User: A phenylalanine sits between lysines and a glutamate on one helix of my target, RNA polymerase subunit sigma-24 from Bacteria division WOR-3. I have a 73-residue minibinder for this site.

Target: MSKYRGLTDAELVKLVQAGGVEPFDELVRRHQVKIHDLCYKMLRNYDDAKDMAQETFIKAYRKINKFAGRAKFSTWLYRIAVNNCLNFLKRQKPAEELFEEITSSGKEDPVEKYKSKKFGEMIRAAVAKLPTVQKAVFTLRTLQDLPYQEVSEILKKPVSTIKVNHHLAVKNLRQYLKGKI

Starting binder: MPKKSYENFMYNFKVVGELLGEKVLKIKNLEDLKKILKKKPKMSKVFDEFLKQASEEQKKKVMKVVERLKGDQ

This is the structural model for those sequences.
Amino acid sequence: MSKYRGLTDAELVKLVQAGGVEPFDELVRRHQVKIHDLCYKMLRNYDDAKDMAQETFIKAYRKINKFAGRAKFSTWLYRIAVNNCLNFLKRQKPAEELFEEITSSGKEDPVEKYKSKKFGEMIRAAVAKLPTVQKAVFTLRTLQDLPYQEVSEILKKPVSTIKVNHHLAVKNLRQYLKGKI
Amino acid sequence: MPKKSYENFMYNFKVVGELLGEKVLKIKNLEDLKKILKKKPKMSKVFDEFLKQASEEQKKKVMKVVERLKGDQ
């Protein structure tokens, strides 16, 4: 384990492709925080993000022989993670229903109100209403601060398409949150 | 979850900044945050409003993380 910490991602990938298991544990150790953070920003649910991050590494291990090394290993991982999150979101209830649930008061008990918490929930719910590609582009570009070229590589879409979807995401969010911010 | 309060705060801050047409660059330390707040009055108002609405526990956690990320005064 410690003997792998001096190796690059590319070197570790080659060792895994040659049948090594321990080099892959090092790749997980290096990337798990970043992948979990991406999944959390996509899903805004800690347990779901944990599950999708774990699934990302399981799939990465199974598919690593198909990784050609043309992109950085981290970019390839992000692609798997984003696809996992988008597929997971397709199976959830509609974002409109979630938005309504968040904005209505519960009857569980007299909970201390955090105005910042309510605003944050409305923002999260608004992002959740975005069409799936717009949500991925907005998350990668605005929240992860990735340049358009890298977002293009992750999503396998032209930079022009990425820019259009980012613009539409911003436009939709402005409309969803009109008068609420 | 010591980092979650900061990340939730910054998530919301970045979303609002983008919607207001303000580019919110990567904030690595307190100096970066101070530059943004000084140069971008709209973002300064947003930051203050979020802090006013945060609990005292959340305020302490956000400011502690910002200070730990290191910035010169």

How does the binder sit?

Reply: Its first helix lies against several target helices, with Tyr11, Val15 and Leu19 facing largely hydrophobic side chains. Its fourth helix also reaches the target. Every structure and effect on binding here is computed, and none is measured.

User: What happens with p.Asn12Thr, p.Lys40His and p.Gln53Lys together?

Reply: Asn12 rests on target Ile123, Gln53 on target Ser116, and Lys40 has no lasting partner. Predicted binding is improved, so this becomes the working design. Thr12 meets target Phe119, His40 remains free, and Lys53 nears the like charge of target Lys118. Binder Val15 and Val16 gain hydrophobic contacts, which may explain the improvement, but no single change can take the credit.

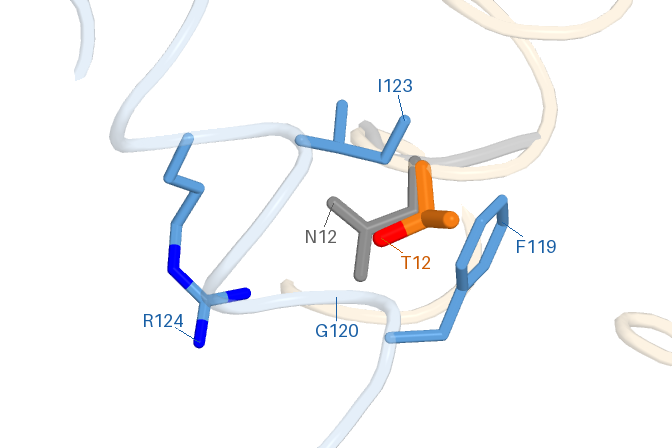
The p.Asn12Thr change near Phe119 and Ile123, with the old side chain gray, the new one orange and target residues blue. Here and below, any dashes link polar atoms that lie close in one sampled model; only those that persist from model to model count as bonds in the text.

User: And p.Val46Leu, in the fourth helix?

Reply: Val46 leans on target Phe119. Predicted binding is unchanged, and valine stays. Leucine touches the same ring, so either aliphatic side chain seems adequate.

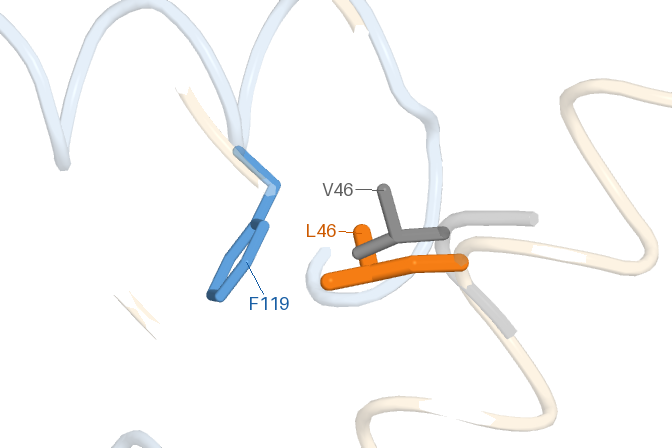
The p.Val46Leu change beside target Phe119.

User: What about p.Val15Trp with p.Leu25Lys?

Reply: Val15 nestles against target Ile123, Val127 and Phe138, while Leu25 touches target Asp145. This variant greatly reduces predicted binding and is dropped. Trp15 reaches further, to target Ala126, Leu173 and Leu177, and Lys25 has no stable contact. The binder shifts, and its Asn8 loses a hydrogen bond to target Arg44. The bulky indole may be displacing the helix, though this pair alone cannot establish that.

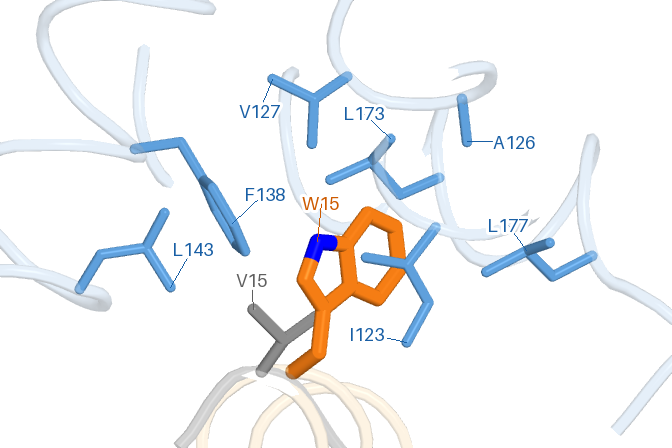
The p.Val15Trp change among target Ile123, Val127, Phe138 and Leu173.

User: Suppose p.Leu25Lys is paired with p.Lys42Leu.

Reply: Leu25 again starts against target Asp145. Lys42 touches target Ile181 and hydrogen-bonds to the backbone of target Lys180. Predicted binding improves, and both changes enter the working design. Lys25 lies against Asp145, an opposite charge, but also near target Arg141. Leu42 contacts target Pro110, Phe119 and Ile181, while binder Lys45 and Val46 gain target Tyr114. Either change could be responsible, but tryptophan now looks the likelier cause of the previous loss.

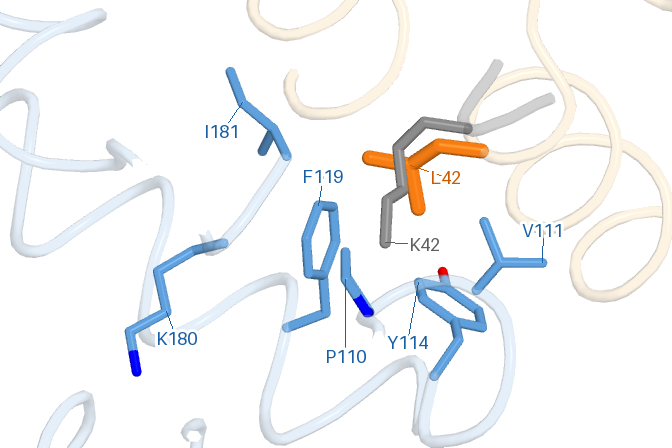
The p.Lys42Leu change near target Pro110, Phe119 and Ile181.

User: How do p.Tyr11Phe and p.Val15Ala fare together?

Reply: Tyr11 spans target Arg44, Ile123, Arg124 and Leu143, and Val15 sits on its three hydrophobic partners. Predicted binding is sharply reduced, so neither is kept. Phe11 still has several neighbors, but Ala15 retains only target Phe138, and the binder loses contacts with target Val111 and Tyr114. Alanine probably underfills its space, although the missing tyrosine hydroxyl could also matter.

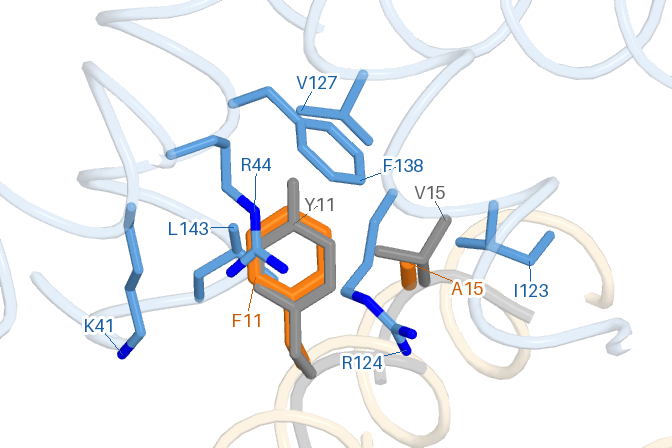
The p.Tyr11Phe and p.Val15Ala changes near target Ile123, Val127, Phe138 and Leu143.

User: Does p.Lys3Arg make a difference?

Reply: Lys3 has no persistent target contact. The variant leaves predicted binding unchanged and is set aside. Arginine finds no partner either, as might be expected for a like-charged swap outside the interface.

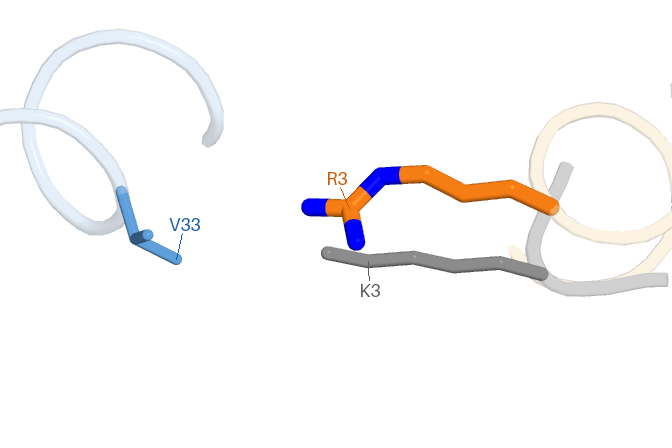
The p.Lys3Arg change, with target Val33 shown.

User: What of p.Tyr11Pro with p.Val15Phe?

Reply: Tyr11 and Val15 cover neighboring parts of the target and share its Ile123. Here predicted binding is greatly reduced, and both original residues stay. Pro11 only grazes target Leu143. Phe15 extends to target Leu173 and Leu177, but the binder moves and its Leu19 loses target Val170 and Leu173. Proline lacks the amide hydrogen a helix needs, and phenylalanine may crowd the site, so both are suspects.

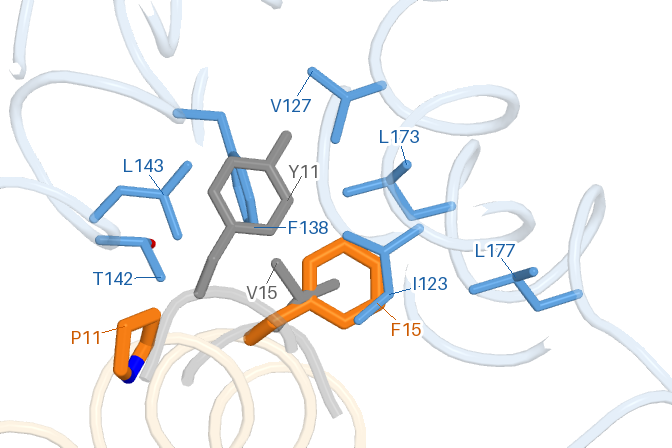
The p.Tyr11Pro and p.Val15Phe changes near target Ile123, Phe138, Leu143 and Leu173.

User: And lengthening an amide with p.Asn8Gln?

Reply: Asn8 hydrogen-bonds to target Tyr40 and Arg44. Predicted binding holds level, and asparagine remains. Gln8 merely brushes Arg44, which suggests that those bonds contribute little overall.

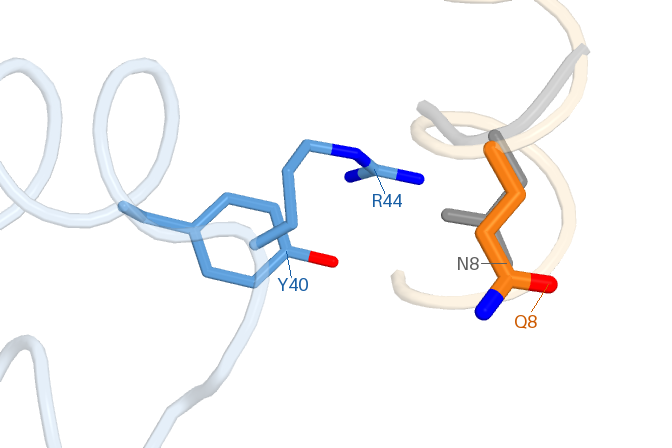
The p.Asn8Gln change beside target Tyr40 and Arg44.

User: What does p.Glu18Gln do?

Reply: Glu18 lies across target Phe138, Thr142 and Val170. Removing its charge leaves predicted binding unchanged, so the working design stands. Gln18 keeps all three contacts and adds a hydrogen bond to Thr142. The similar shape of these side chains may matter more than their charge.

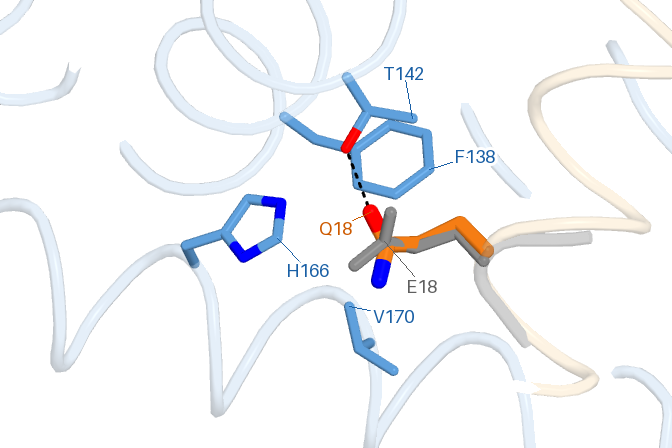
The p.Glu18Gln change against target Phe138, Thr142 and Val170.

User: How about p.Lys45Met?

Reply: Lys45 rests against target Tyr114. Predicted binding falls steeply, and lysine is retained. Met45 turns to target Phe119, while binder Tyr11, Leu19 and Pro41 lose target Ile123, Ile181 and Val111, respectively. Methionine may favor a different hydrophobic partner at the expense of packing elsewhere.

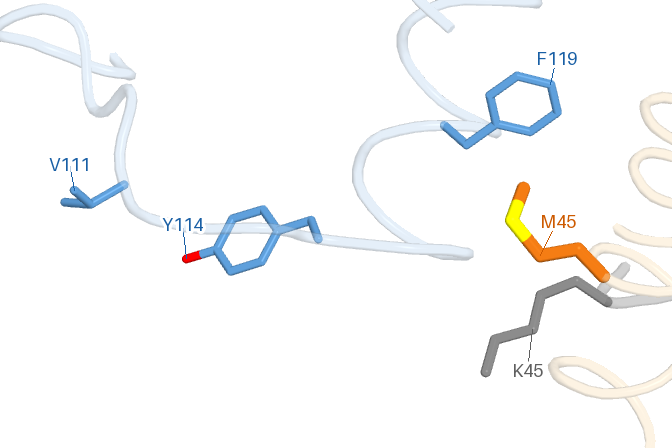
The p.Lys45Met change near target Val111, Tyr114 and Phe119.

User: And p.Lys25Arg combined with p.Lys45Met?

Reply: Lys25 touches target Asp145 near Arg141, and Lys45 touches target Tyr114. Predicted binding is again greatly reduced, and the pair is discarded. Arg25 loses Asp145 while staying near the positive Arg141, and Met45 scarcely reaches target Phe119. Methionine alone produces a large loss, so arginine's share is unclear.

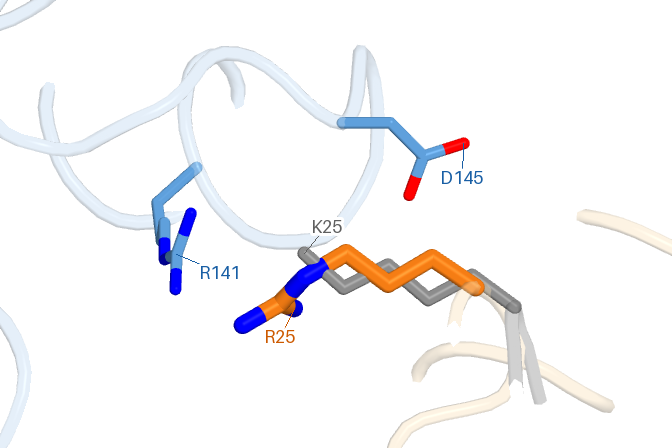
The p.Lys25Arg change beside target Arg141 and Asp145.

User: What follows from p.Lys53Arg?

Reply: In the working design, Lys53 hydrogen-bonds to target Ser116. There is no appreciable change in predicted binding, so lysine stays. Arginine makes the same bond, and either long donor apparently serves.

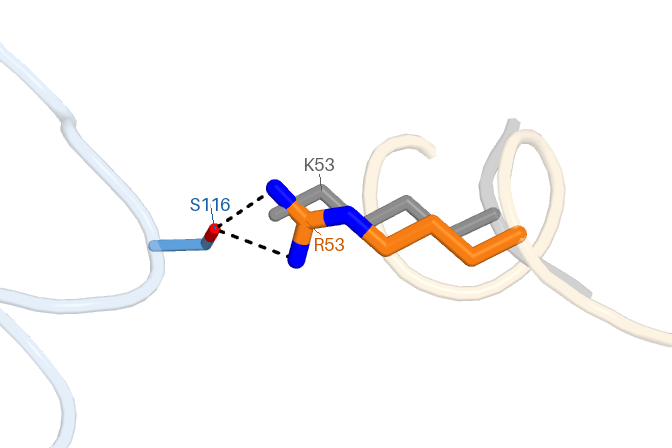
The p.Lys53Arg change beside target Ser116.

User: What about p.Tyr11Ile on its own?

Reply: Tyr11 contacts target Arg44, Ile123, Arg124 and Leu143. Predicted binding is reduced, so tyrosine stays. Ile11 keeps Arg124 and Leu143 and adds target Lys41, but loses the other two. A broad ring probably spans this mix of hydrophobic groups and long basic side chains better than a short, branched residue does.

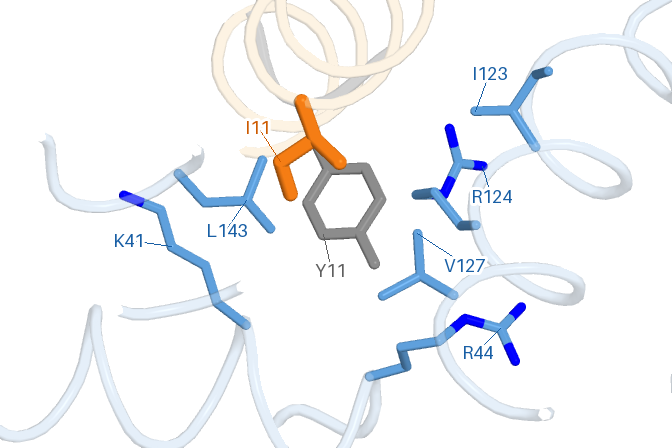
The p.Tyr11Ile change among target Lys41, Arg44, Ile123, Arg124 and Leu143.

User: Does reversing a charge with p.Lys4Glu matter?

Reply: Lys4 only skims target Tyr40. Predicted binding is unchanged, and the variant is not adopted. Glu4 has no regular partner, so this position seems too peripheral for its charge to count.

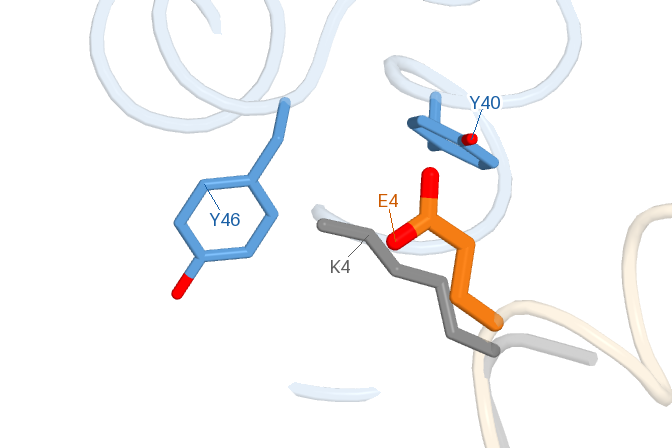
The p.Lys4Glu change near target Tyr40 and Tyr46.

User: What if p.Leu42Lys restores the original residue?

Reply: Leu42 touches target Pro110, Phe119 and Ile181. Predicted binding is greatly improved, making this the working design. Lys42 keeps Phe119 and Ile181, and its backbone hydrogen-bonds to that of Ile181. Binder Asn8 trades target Arg44 for Arg124, binder Lys14 gains target Thr142, and binder Val16 gains Ile181. The benefit may come from this wider resettling. With leucine gone, only p.Leu25Lys survives from that earlier pair, so it appears to be the helpful member.

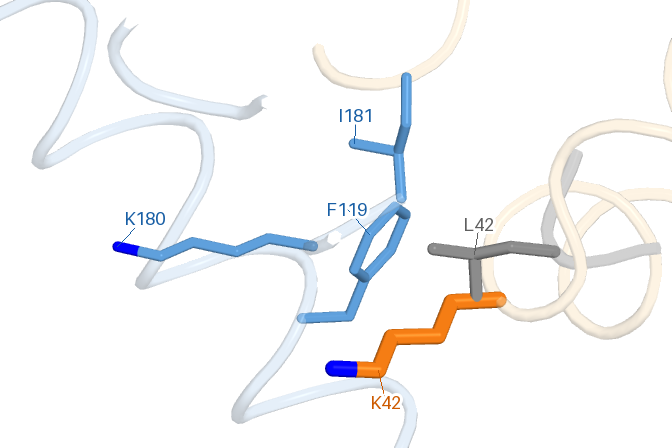
The p.Leu42Lys change near target Phe119, Lys180 and Ile181, with the old binder laid onto the new pose.

User: And p.Lys42Tyr at that same position?

Reply: Lys42 has the contacts just described, with target Phe119 and Ile181. Predicted binding stays about the same, and lysine is kept. Tyr42 holds Phe119 but loses Ile181 and the backbone bond, so neither that bond nor the positive charge seems essential. The contacts do not explain why leucine fares worse than both.

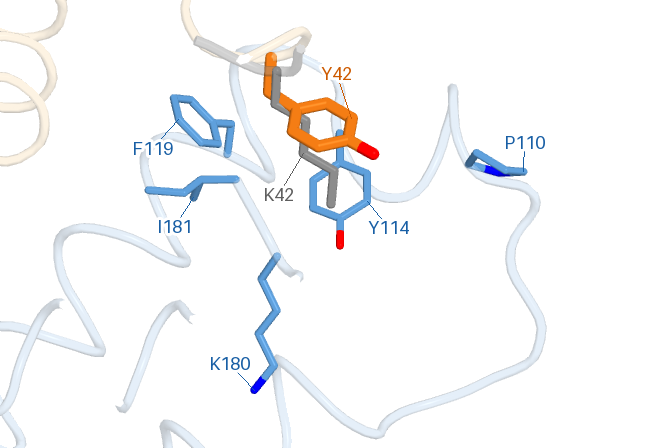
The p.Lys42Tyr change near target Phe119 and Ile181.

User: What do p.Val15Glu and p.Leu19Ile do together?

Reply: Val15 contacts target Ile123, Val127 and Phe138. Leu19 lies on target Leu173, Arg174 and Leu177, with a backbone hydrogen bond to Arg174. The pair brings a large reduction in predicted binding and is rejected. Glu15 loses Val127 and puts a carboxylate among hydrophobic groups, which is usually costly. Ile19 keeps the bond and gains target Ile181, but loses both leucines. Either change could account for the drop.

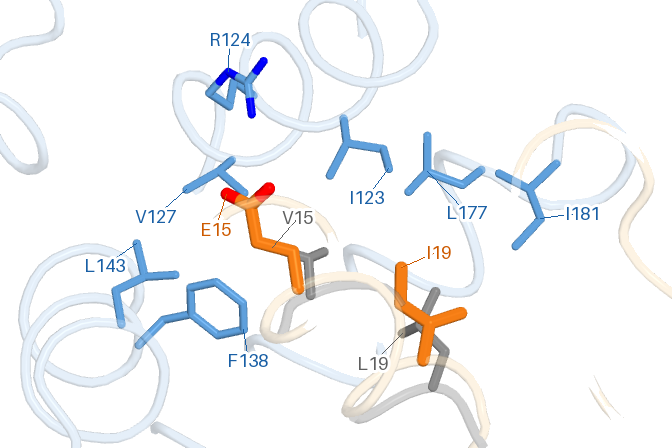
The p.Val15Glu and p.Leu19Ile changes near target Ile123, Val127, Phe138 and Leu177.

User: Which design comes out best, and what does this target want?

Reply: The best is the variant that restores Lys42. It carries p.Asn12Thr, p.Leu25Lys, p.Lys40His and p.Gln53Lys, with a confidently modelled interface and predicted binding greatly improved over the start.

Final binder: MPKKSYENFMYTFKVVGELLGEKVKKIKNLEDLKKILKKHPKMSKVFDEFLKKASEEQKKKVMKVVERLKGDQ

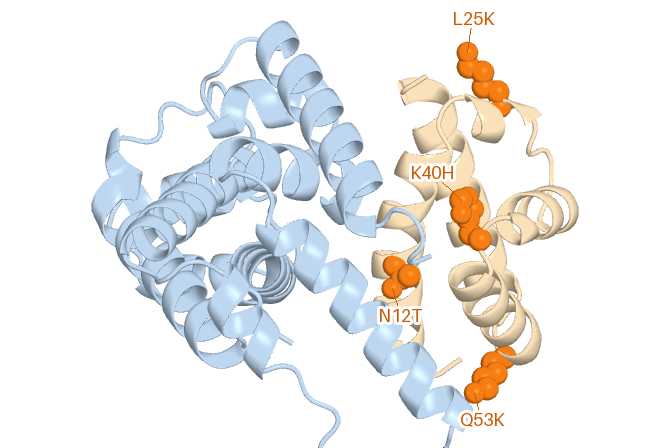
The whole final complex, with the target pale blue, the binder pale orange and side chains that differ from the start as orange spheres.

The predictions favor a closely fitted hydrophobic face on the binder's first helix. Tyr11 supplies a broad ring over target Ile123, Arg124, Val127 and Leu143. Val15 offers a compact branch to target Ile123, Val127 and Phe138, and Leu19 reaches target Leu173 and Leu177. Every variant altering position 15 does far worse, though each also carries a second change.

Target Phe119 gathers binder Thr12, Lys42, Met43 and Val46. Lysine or tyrosine suits position 42, and valine or leucine suits 46. Lysine is favored over leucine at 25 and over methionine at 45, although neither has a steady contact in the final model. At the polar edge, binder Lys14 and Arg68 form salt bridges with target Asp145, and binder Asp72 with target Arg141, though no variant tests these residues. Positions 3, 4, 8, 18 and 53 tolerate the polar swaps tried.

The predictions argue against isoleucine at 11, leucine at 42 and methionine at 45 and, less directly, against proline at 11 or a bulky, tiny or charged side chain at 15.